Side-chain changes in an antibody Fv directed at a YprB domain

The binder covered the end of a helix and the C-terminal stretch of its target, a YprB ribonuclease H-like domain-containing protein from Terriglobales. All structures and binding outcomes described here were model outputs; none was measured.

Target sequence: MATLVVDTGQDIVGIYSVQSRCFRFYRDQSIARAIRRLQSAHEVITYNGKHYDLEKLGKFAGLSSALPLKGVHSDMRSICWSDRIWGMDLISTYKMHLGDCPTFPDTHEGSVECDCYMTFKLWQLWNETN

Starting Fv: VH: QVQLQQSGPGLVKPSGTLSLTCAVSGASVSSKGIWSWVRQSPGRGLEWIGGILSSGSPLYSPSLKSRVTMSVDQPKNQFSLHLTSVTAADTAVYYCARYGGKDAYWGQGTLVTVSS VL: DIQLTQSPSSLSVSVGDRVTITCRASQAIGLSLAWYQQKPGKAPKLLLYAADKLQSGVPSRFSGSGSGTDFTLTISSLQPEDFATYYCQHGLLRVFFGGGTKVEIK

Predicted structure:
């Protein structure tokens, strides 16, 4: 049973598996494999994916809707904040609860991996306290 | 119900190491929750020192990070605080605490005085 | 880092008075704010969590409100056992405390 953290870049999807502790990139045509992986997962974890990442992946799959998932979707933006709190980006939310994030390469790949890491750590903190 | 019982010396010499232990009953130190240390002094009020997840992953206050270590002893069901190179500014009442989102359990407090 | 600024720093009040204490966060923290009561020589006691949720066993004269950056603790009719210092607090792993508000007998 897979629990997957996902973040999307311009032409990149990054997926971190909580169970296997492995991170993988998907690019261009291989994004179709990332989508199939996400759709078969028991749980998919995002930050604001309800309004961004899943909409973007749905569009990539040729849908007029957000990517449908068979499993649970845990959106850490919705978990950490109410709908009345605007402008709370991932980096600010992470710093509030966990401090400075580690350094990742200043590349598109590094940015996606960093976001997956921060999203995973917020999810981990939530599970420890709830 | 969870109970936290503190132990450790109440007097530490300058430049020495402050060492405190918190014994947990009514729950496993391996269970969910954040195992934390907080101190309180007249000049600074309540000050968070650090906390440790059940996984053993710690996070320390930036102002104390260079001098603080926390650990979990699963067999003894305890967690501990070590603060090195102490000065008179470290004189305070030290509390261990466990946070669980909508509840909090605190130890009884230990006055630690840094004095010759 | 998040600074929590409580006001006032102290109050001189009488039994029966309505007491209002405020806490301002240096940046938005949603509903993630707790209130503690502390009496001399004792550990802090949790009163409210998630801004307005009353902890079990806390009298209903205590209430909380606010979201984002501005939060309020209210005691509707002060009782003799309510003379204490009150702290706001944010966070679970990284924890931030307000400076406290001492509520004293007039």
């Amino acid at each position: 049973m897979a629990t997957l953290v996902v973040d999307t870049g311009q032409d990149i999807v990054g997926i971190y598996s909580v169970q296997s502790r492995c991170f993988r990139f998907y690019r261009d045509q291989s994004i179709a494999r990332a989508i199939r992986r996400l759709q078969s997962a028991h749980e998919v974890i995002t930050y604001n994916g309800k309004h961004y990442d899943l909409e973007k992946l749905g569009k990539f799959a040729g849908l007029s809707s957000a990517l449908p998932l068979k499993g649970v979707h845990s959106d850490m933006r919705s978990i950490c904040w109410s709908d009345r709190i605007w402008g709370m980006d991932l980096i600010s939310t992470y710093k509030m609860h966990l401090g400075d994030c580690p350094t990742f390469p200043d590349t598109h790949e590094g940015s996606v991996e960093c976001d997956c890491y921060m999203t995973f750590k917020l999810w981990q903190l939530w599970n420890e306290t709830n | 119900q969870v109970q936290l019982q503190q132990s450790g010396p109440g007097l530490v010499k300058p430049s020495g190491t402050l060492s405190l232990t918190c014994a947990v009953s009514g729950a496993s130190v391996s269970s969910k929750g954040i195992w934390s240390w907080v101190r309180q002094s007249p000049g600074r009020g309540l000050e968070w020192i650090g906390g440790i997840l059940s996984s053993g992953s710690p996070l320390y206050s930036p102002s104390l990070k260079s001098r603080v270590t926390m650990s979990v002893d699963q067999p003894k069901n305890q967690f501990s605080l070590h603060l090195t190179s102490v000065t008179a500014a470290d004189t305070a009442v030290y509390y261990c605490a466990r946070y669980g989102g909508k509840d909090a359990y605190w130890g009884q407090g230990t006055l630690v005085t840094v004095s010759s | 880092d998040i600074q929590l600024t409580q006001s006032p720093s102290s109050l001189s009040v009488s039994v029966g008075d309505r007491v209002t204490i405020t806490c301002r966060a240096s940046q938005a923290i949603g509903l993630s704010l707790a209130w503690y009561q502390q009496k001399p020589g004792k550990a802090p006691k949790l009163l409210l969590y998630a801004a307005d949720k009353l902890q079990s066993g806390v009298p209903s004269r205590f209430s909380g409100s606010g979201s984002g950056t501005d939060f309020t603790l209210t005691i509707s009719s002060l009782q003799p056992e309510d003379f204490a210092t009150y702290y706001c607090q944010h966070g679970l792993l990284r924890v931030f405390f307000g400076g406290g508000t001492k509520v004293e007998i007039k």

H: and L: mark the binder's heavy and light chains, numbered sequentially, and unprefixed residues belong to the target. Initially, the heavy chain met N127 to T129 and L98, while the light chain lay against K95 to G99 and T129. Each trial was compared with the template, the best design up to that point.

In trial 1, L:I29->L/L:L92->F was predicted to render the binder less potent. L:I29 in CDR-L1 had rested on M96, and L:L92 in CDR-L3 on T129. The variant had no reliable pose, so crowding by the phenyl ring was only one possible cause.

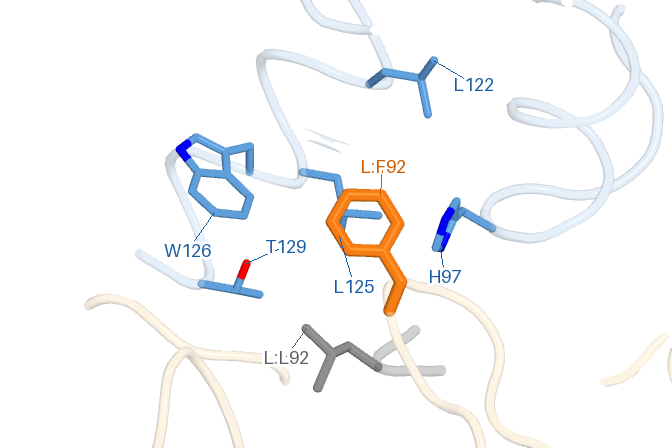
L:L92->F overlaid on the template pose near L125 and T129, with the old side chain gray, the new one orange and target residues blue. The close-ups each come from a single predicted structure, whose polar contacts are dashed; some don't hold up in repeat predictions, and the text doesn't count them.

Introduced into the template in trial 2, H:G33->L/L:L93->A produced a predicted loss in binding. H:G33 in CDR-H1 had formed a main-chain hydrogen bond with E128, and L:L93 had grazed H97, L98 and L125. No dependable pose emerged. Leucine may have strained a backbone suited to glycine, or alanine left a gap.

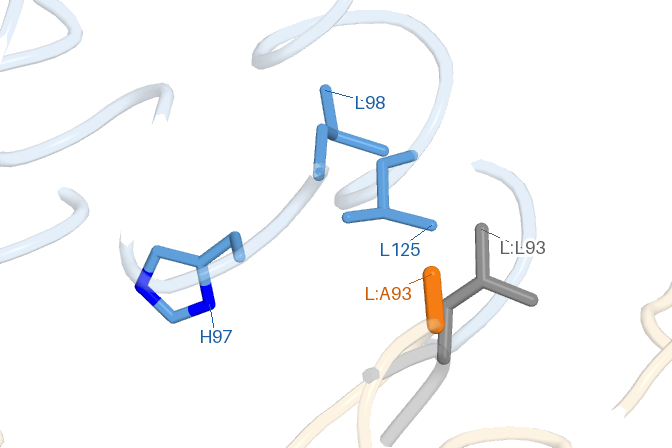
L:L93->A beside H97, L98 and L125.

Trial 3, H:L53->Q, gave what the model judged a probably worse binder. This CDR-H2 leucine had packed against E128, whereas the glutamine variant could not be placed with confidence. A polar amide presumably suited that contact less well than hydrocarbon.

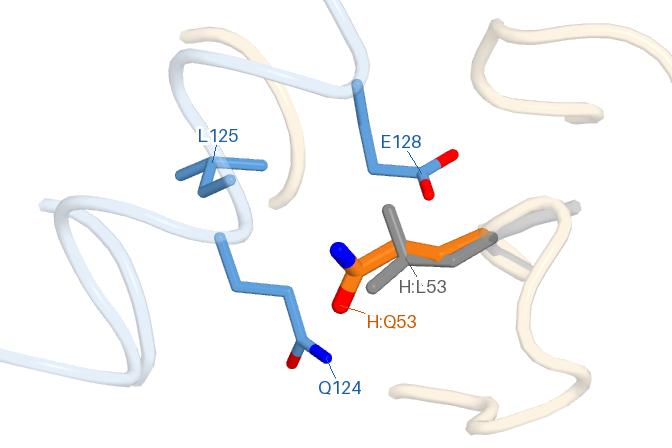
H:L53->Q beside Q124, L125 and E128.

For the H:L53->M variant of trial 4, the interface was predicted to bind better. Methionine kept the E128 contact and also reached L125, probably because it is long and flexible yet still nonpolar. New hydrogen bonds joined H:G33 and H:S55 to E128, and L:R94 to the M96 backbone. This variant became the template.

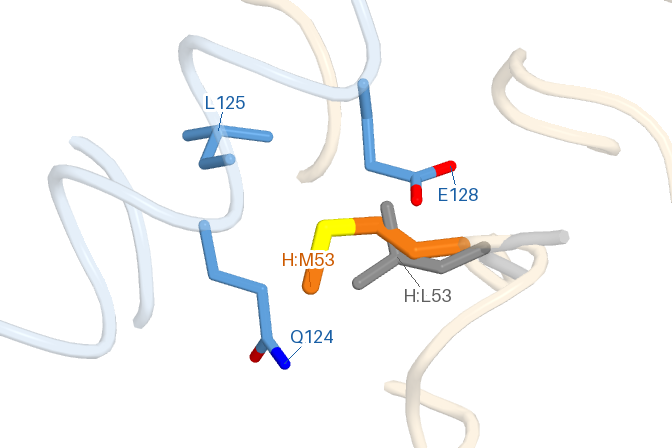
H:L53->M beside Q124, L125 and E128.

In trial 5, L:S32->Y/L:L93->I rendered the binder more potent in the model. The CDR-L1 serine had made no steady contact, but tyrosine hydrogen-bonded to the C80 backbone and packed against C80, W81, M96 and H97. Isoleucine settled onto L125, which leucine had only brushed. L:L92 moved from T129 to L125, and L:I2 and L:Q27 left M96. Either change might have helped by burying nonpolar surface, and both were carried forward.

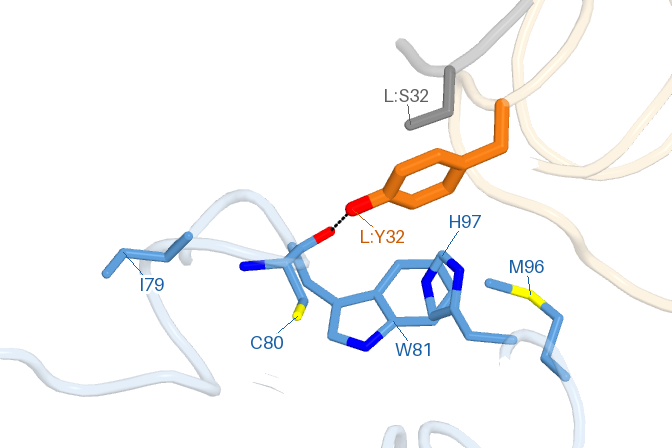
L:S32->Y among C80, W81, M96 and H97.

Placed in this template, H:S54->A/L:L92->R produced a large predicted loss in trial 6, leaving no credible pose. Alanine lacked the hydroxyl with which H:S54 had bonded to E128, and arginine put a charge where L:L92 had lain against the nonpolar L125. Either could have been responsible.

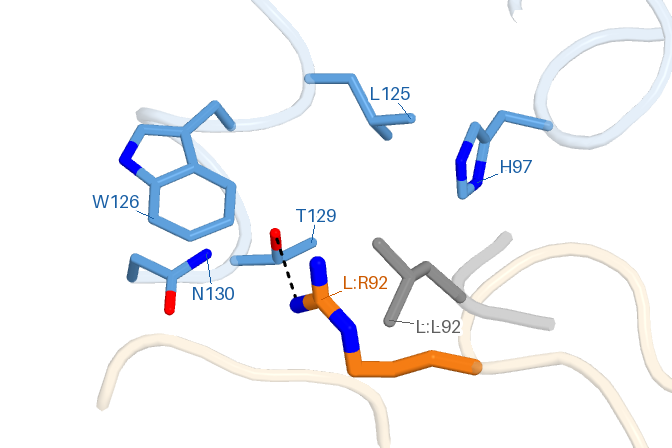
L:L92->R near L125, W126 and T129.

Trial 7, L:R94->F, was computed to be a far worse binder, with an uncertain pose. The CDR-L3 arginine had hydrogen-bonded to the K95 backbone while lying along L98 and G99. A phenyl ring cannot donate such a bond, and since this change came alone, it suggested that packing was no substitute for the polar tip.

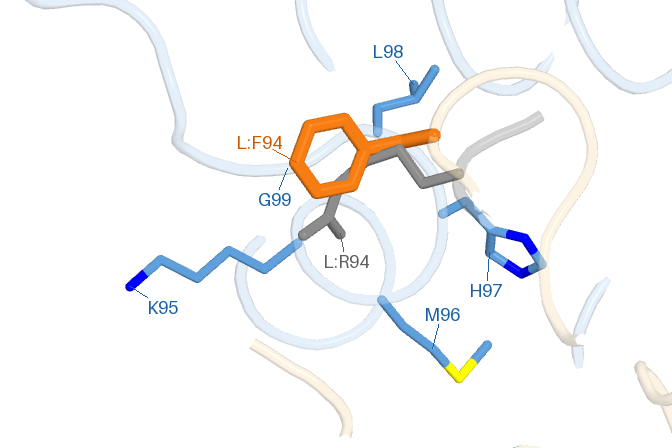
L:R94->F beside K95, L98 and G99.

For H:K32->R/H:S55->P in trial 8, the modelled interface bound far worse, and no pose was trustworthy. H:K32 had packed on N127 and bonded to its backbone, while H:S55 had engaged E128 through both backbone and hydroxyl. Proline has neither an amide hydrogen nor a hydroxyl, making it a plausible culprit, although the arginine was not tested separately.

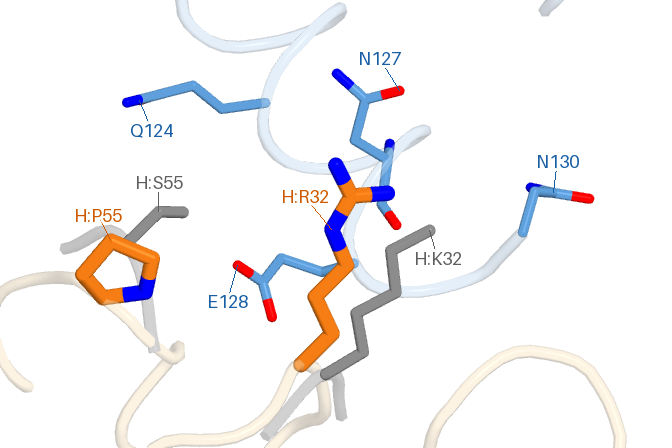
H:K32->R/H:S55->P overlaid on the template pose near Q124, N127 and E128.

In trial 9, H:G100->R/L:Y32->S was expected to make the binder less potent. Arginine in CDR-H3 only skimmed E128, T129 and N130, little more than glycine had done at T129. Serine surrendered all of the tyrosine's contacts, and H:S55 lost its backbone bond to E128. Gains elsewhere, including a bond between H:G101 and T129, apparently did not compensate.

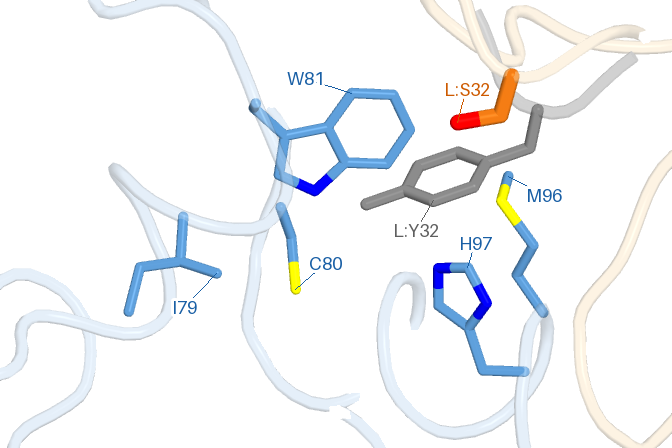
L:Y32->S near C80, W81, M96 and H97.

Introduced in trial 10, H:G100->P/L:R94->K caused a large loss in predicted binding, without a reliable pose. Lysine kept the positive charge but is shorter than arginine and may have missed the K95 backbone. Equally, proline could have distorted CDR-H3, where glycine had lightly touched T129.

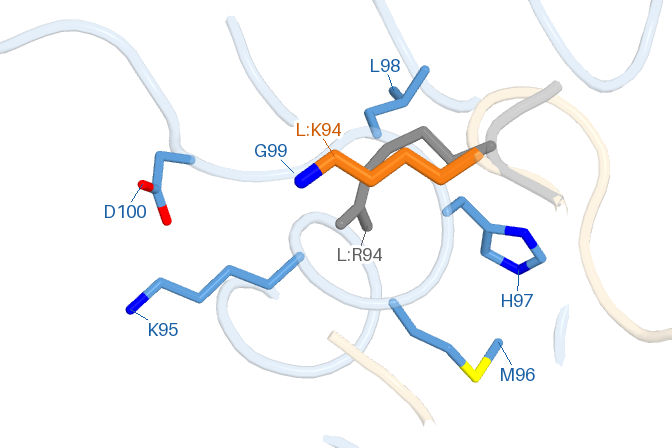
L:R94->K overlaid on the template pose beside K95, L98 and G99.

Trial 11, H:M53->H/L:R94->Y, yielded a far worse binder by prediction, and its placement was unresolved. Histidine put a polar ring where methionine had spanned L125 and E128, and tyrosine displaced the arginine bonded to K95. Their effects could not be separated, but both echoed earlier trials at these positions.

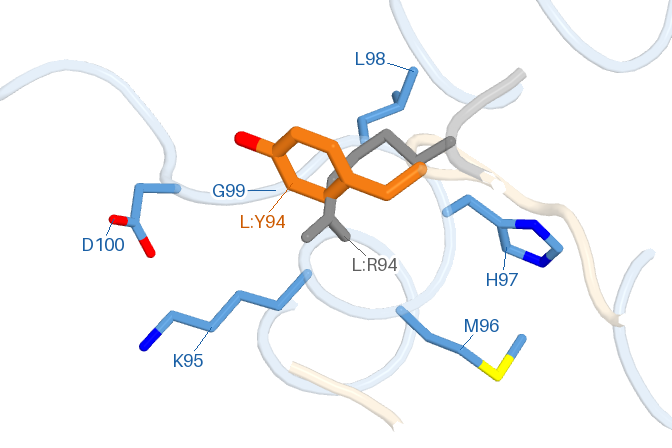
L:R94->Y overlaid on the template pose beside K95, L98 and G99.

For H:G100->Q/L:I93->L in trial 12, the interface was computed to bind worse. Glutamine made only glancing contact with E128 and T129, although H:G101 again gained a main-chain bond to T129. Leucine returned to loose contact with H97, L98 and L125, suggesting that the β-branched isoleucine had fitted L125 more closely.

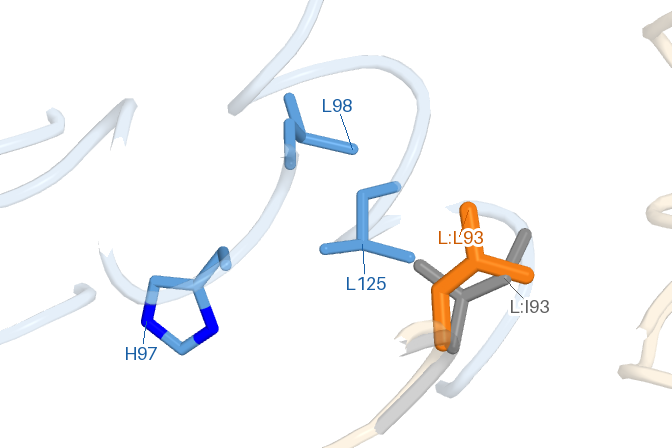
L:I93->L beside H97, L98 and L125.

In trial 13, L:G30->Y/L:H90->W was predicted to render the binder more potent. The CDR-L1 glycine had scarcely reached W81, whereas tyrosine covered C80, W81, S82 and I85. Tryptophan in CDR-L3 kept the histidine's contact with M96 and added H97. L:I2 and L:Q27 returned to M96, and H:S55 met Q124, while L:I29 and L:Y32 withdrew from M96 and L:Y32 lost its bond to C80. The broader aromatic packing probably outweighed these losses, and the pair entered the template together.

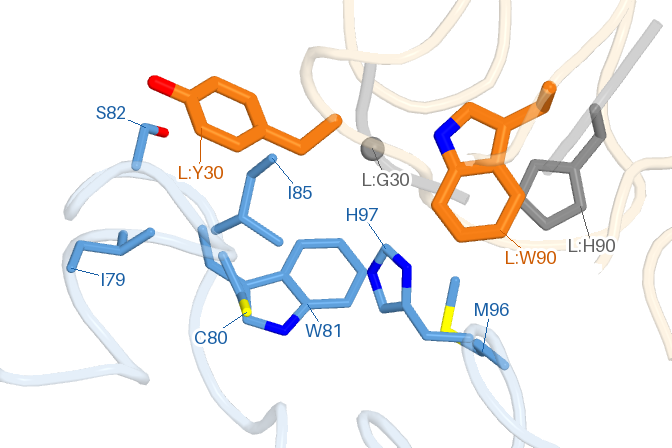
L:G30->Y/L:H90->W against C80, W81, S82, I85, M96 and H97.

Added in trial 14, H:G101->S/L:I29->L produced essentially no net change in predicted binding, and the template was retained. Serine in CDR-H3 hydrogen-bonded to T129 and N130, where glycine had only grazed T129. Leucine remained at the margin of W81 and M96, much like isoleucine. The contacts did not explain why the new bonds brought no benefit.

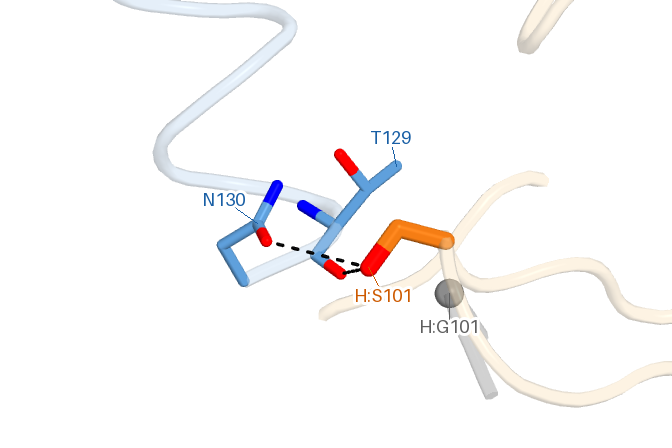
H:G101->S beside T129 and N130.

Trial 15, H:S54->Q/L:R94->L, gave a probably worse binder according to the model. Glutamine kept the backbone bond to E128 but traded the serine's side-chain bond for simple packing. Leucine retained only H97, losing the arginine's bonds to the K95 and M96 backbone and its contact with L98 and G99. The pose survived, but both changes had removed hydrogen bonds, a likely source of the decline.

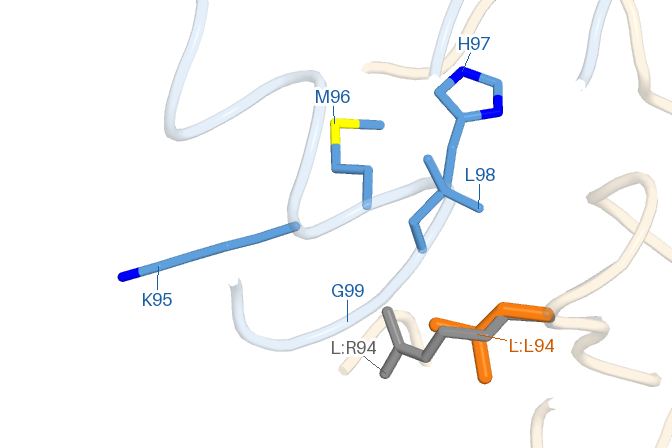
L:R94->L beside K95, M96, H97, L98 and G99.

For L:L92->D/L:R94->G in trial 16, the interface was predicted to bind far worse, and no convincing pose was found. Aspartate introduced a charge where leucine had packed against L125 and T129, while glycine removed the side chain that had stretched along K95 to G99. Either could have undermined the hold of CDR-L3.

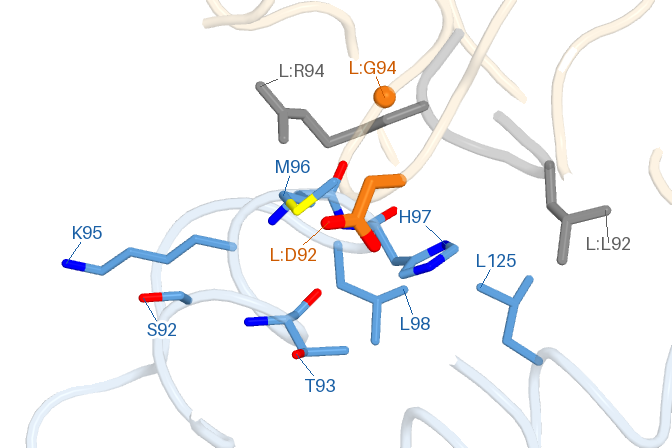
L:L92->D/L:R94->G overlaid on the template pose near K95, M96, H97, L98 and L125.

The best design overall was that of trial 13, carrying H:L53->M/L:G30->Y/L:S32->Y/L:H90->W/L:L93->I. It was predicted to bind far better than the starting Fv, with a confidently modelled interface.

Final Fv: VH: QVQLQQSGPGLVKPSGTLSLTCAVSGASVSSKGIWSWVRQSPGRGLEWIGGIMSSGSPLYSPSLKSRVTMSVDQPKNQFSLHLTSVTAADTAVYYCARYGGKDAYWGQGTLVTVSS VL: DIQLTQSPSSLSVSVGDRVTITCRASQAIYLYLAWYQQKPGKAPKLLLYAADKLQSGVPSRFSGSGSGTDFTLTISSLQPEDFATYYCQWGLIRVFFGGGTKVEIK

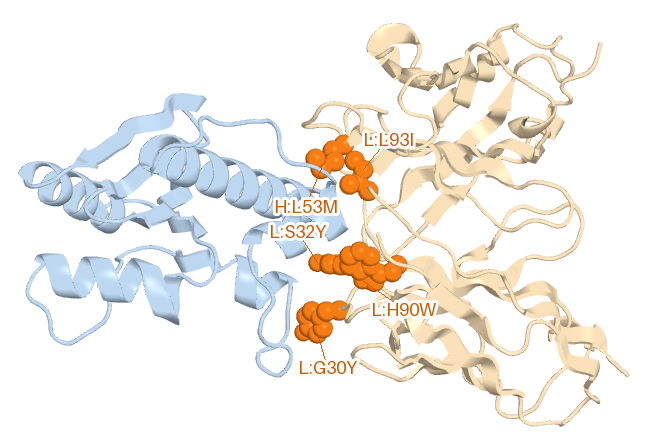
The whole final complex, with the target pale blue, the binder pale orange and side chains that differ from the start as orange spheres.

Overall, the predictions favored nonpolar packing held between two polar anchors. At one anchor, E128 accepted hydrogen bonds from serines at H:54 and H:55 and from the H:G33 backbone, with H:K32 bonded to N127 nearby. At the other, arginine at L:94 reached the K95 and M96 backbone. L125 was best served by methionine at H:53, leucine at L:92 and isoleucine at L:93. Large aromatics at L:30, L:32 and L:90 suited the surface formed by C80, W81, I85, M96 and H97, although each arrived alongside another change.

The predictions argued against replacing L:R94 or placing a polar side chain at H:53. Less firmly, because the evidence came from paired changes, they disfavored losing either serine hydroxyl at E128, putting a charge or a ring at L:92, and replacing H:G33 or H:G100. Extra hydrogen bonds to T129 and N130 brought no evident gain.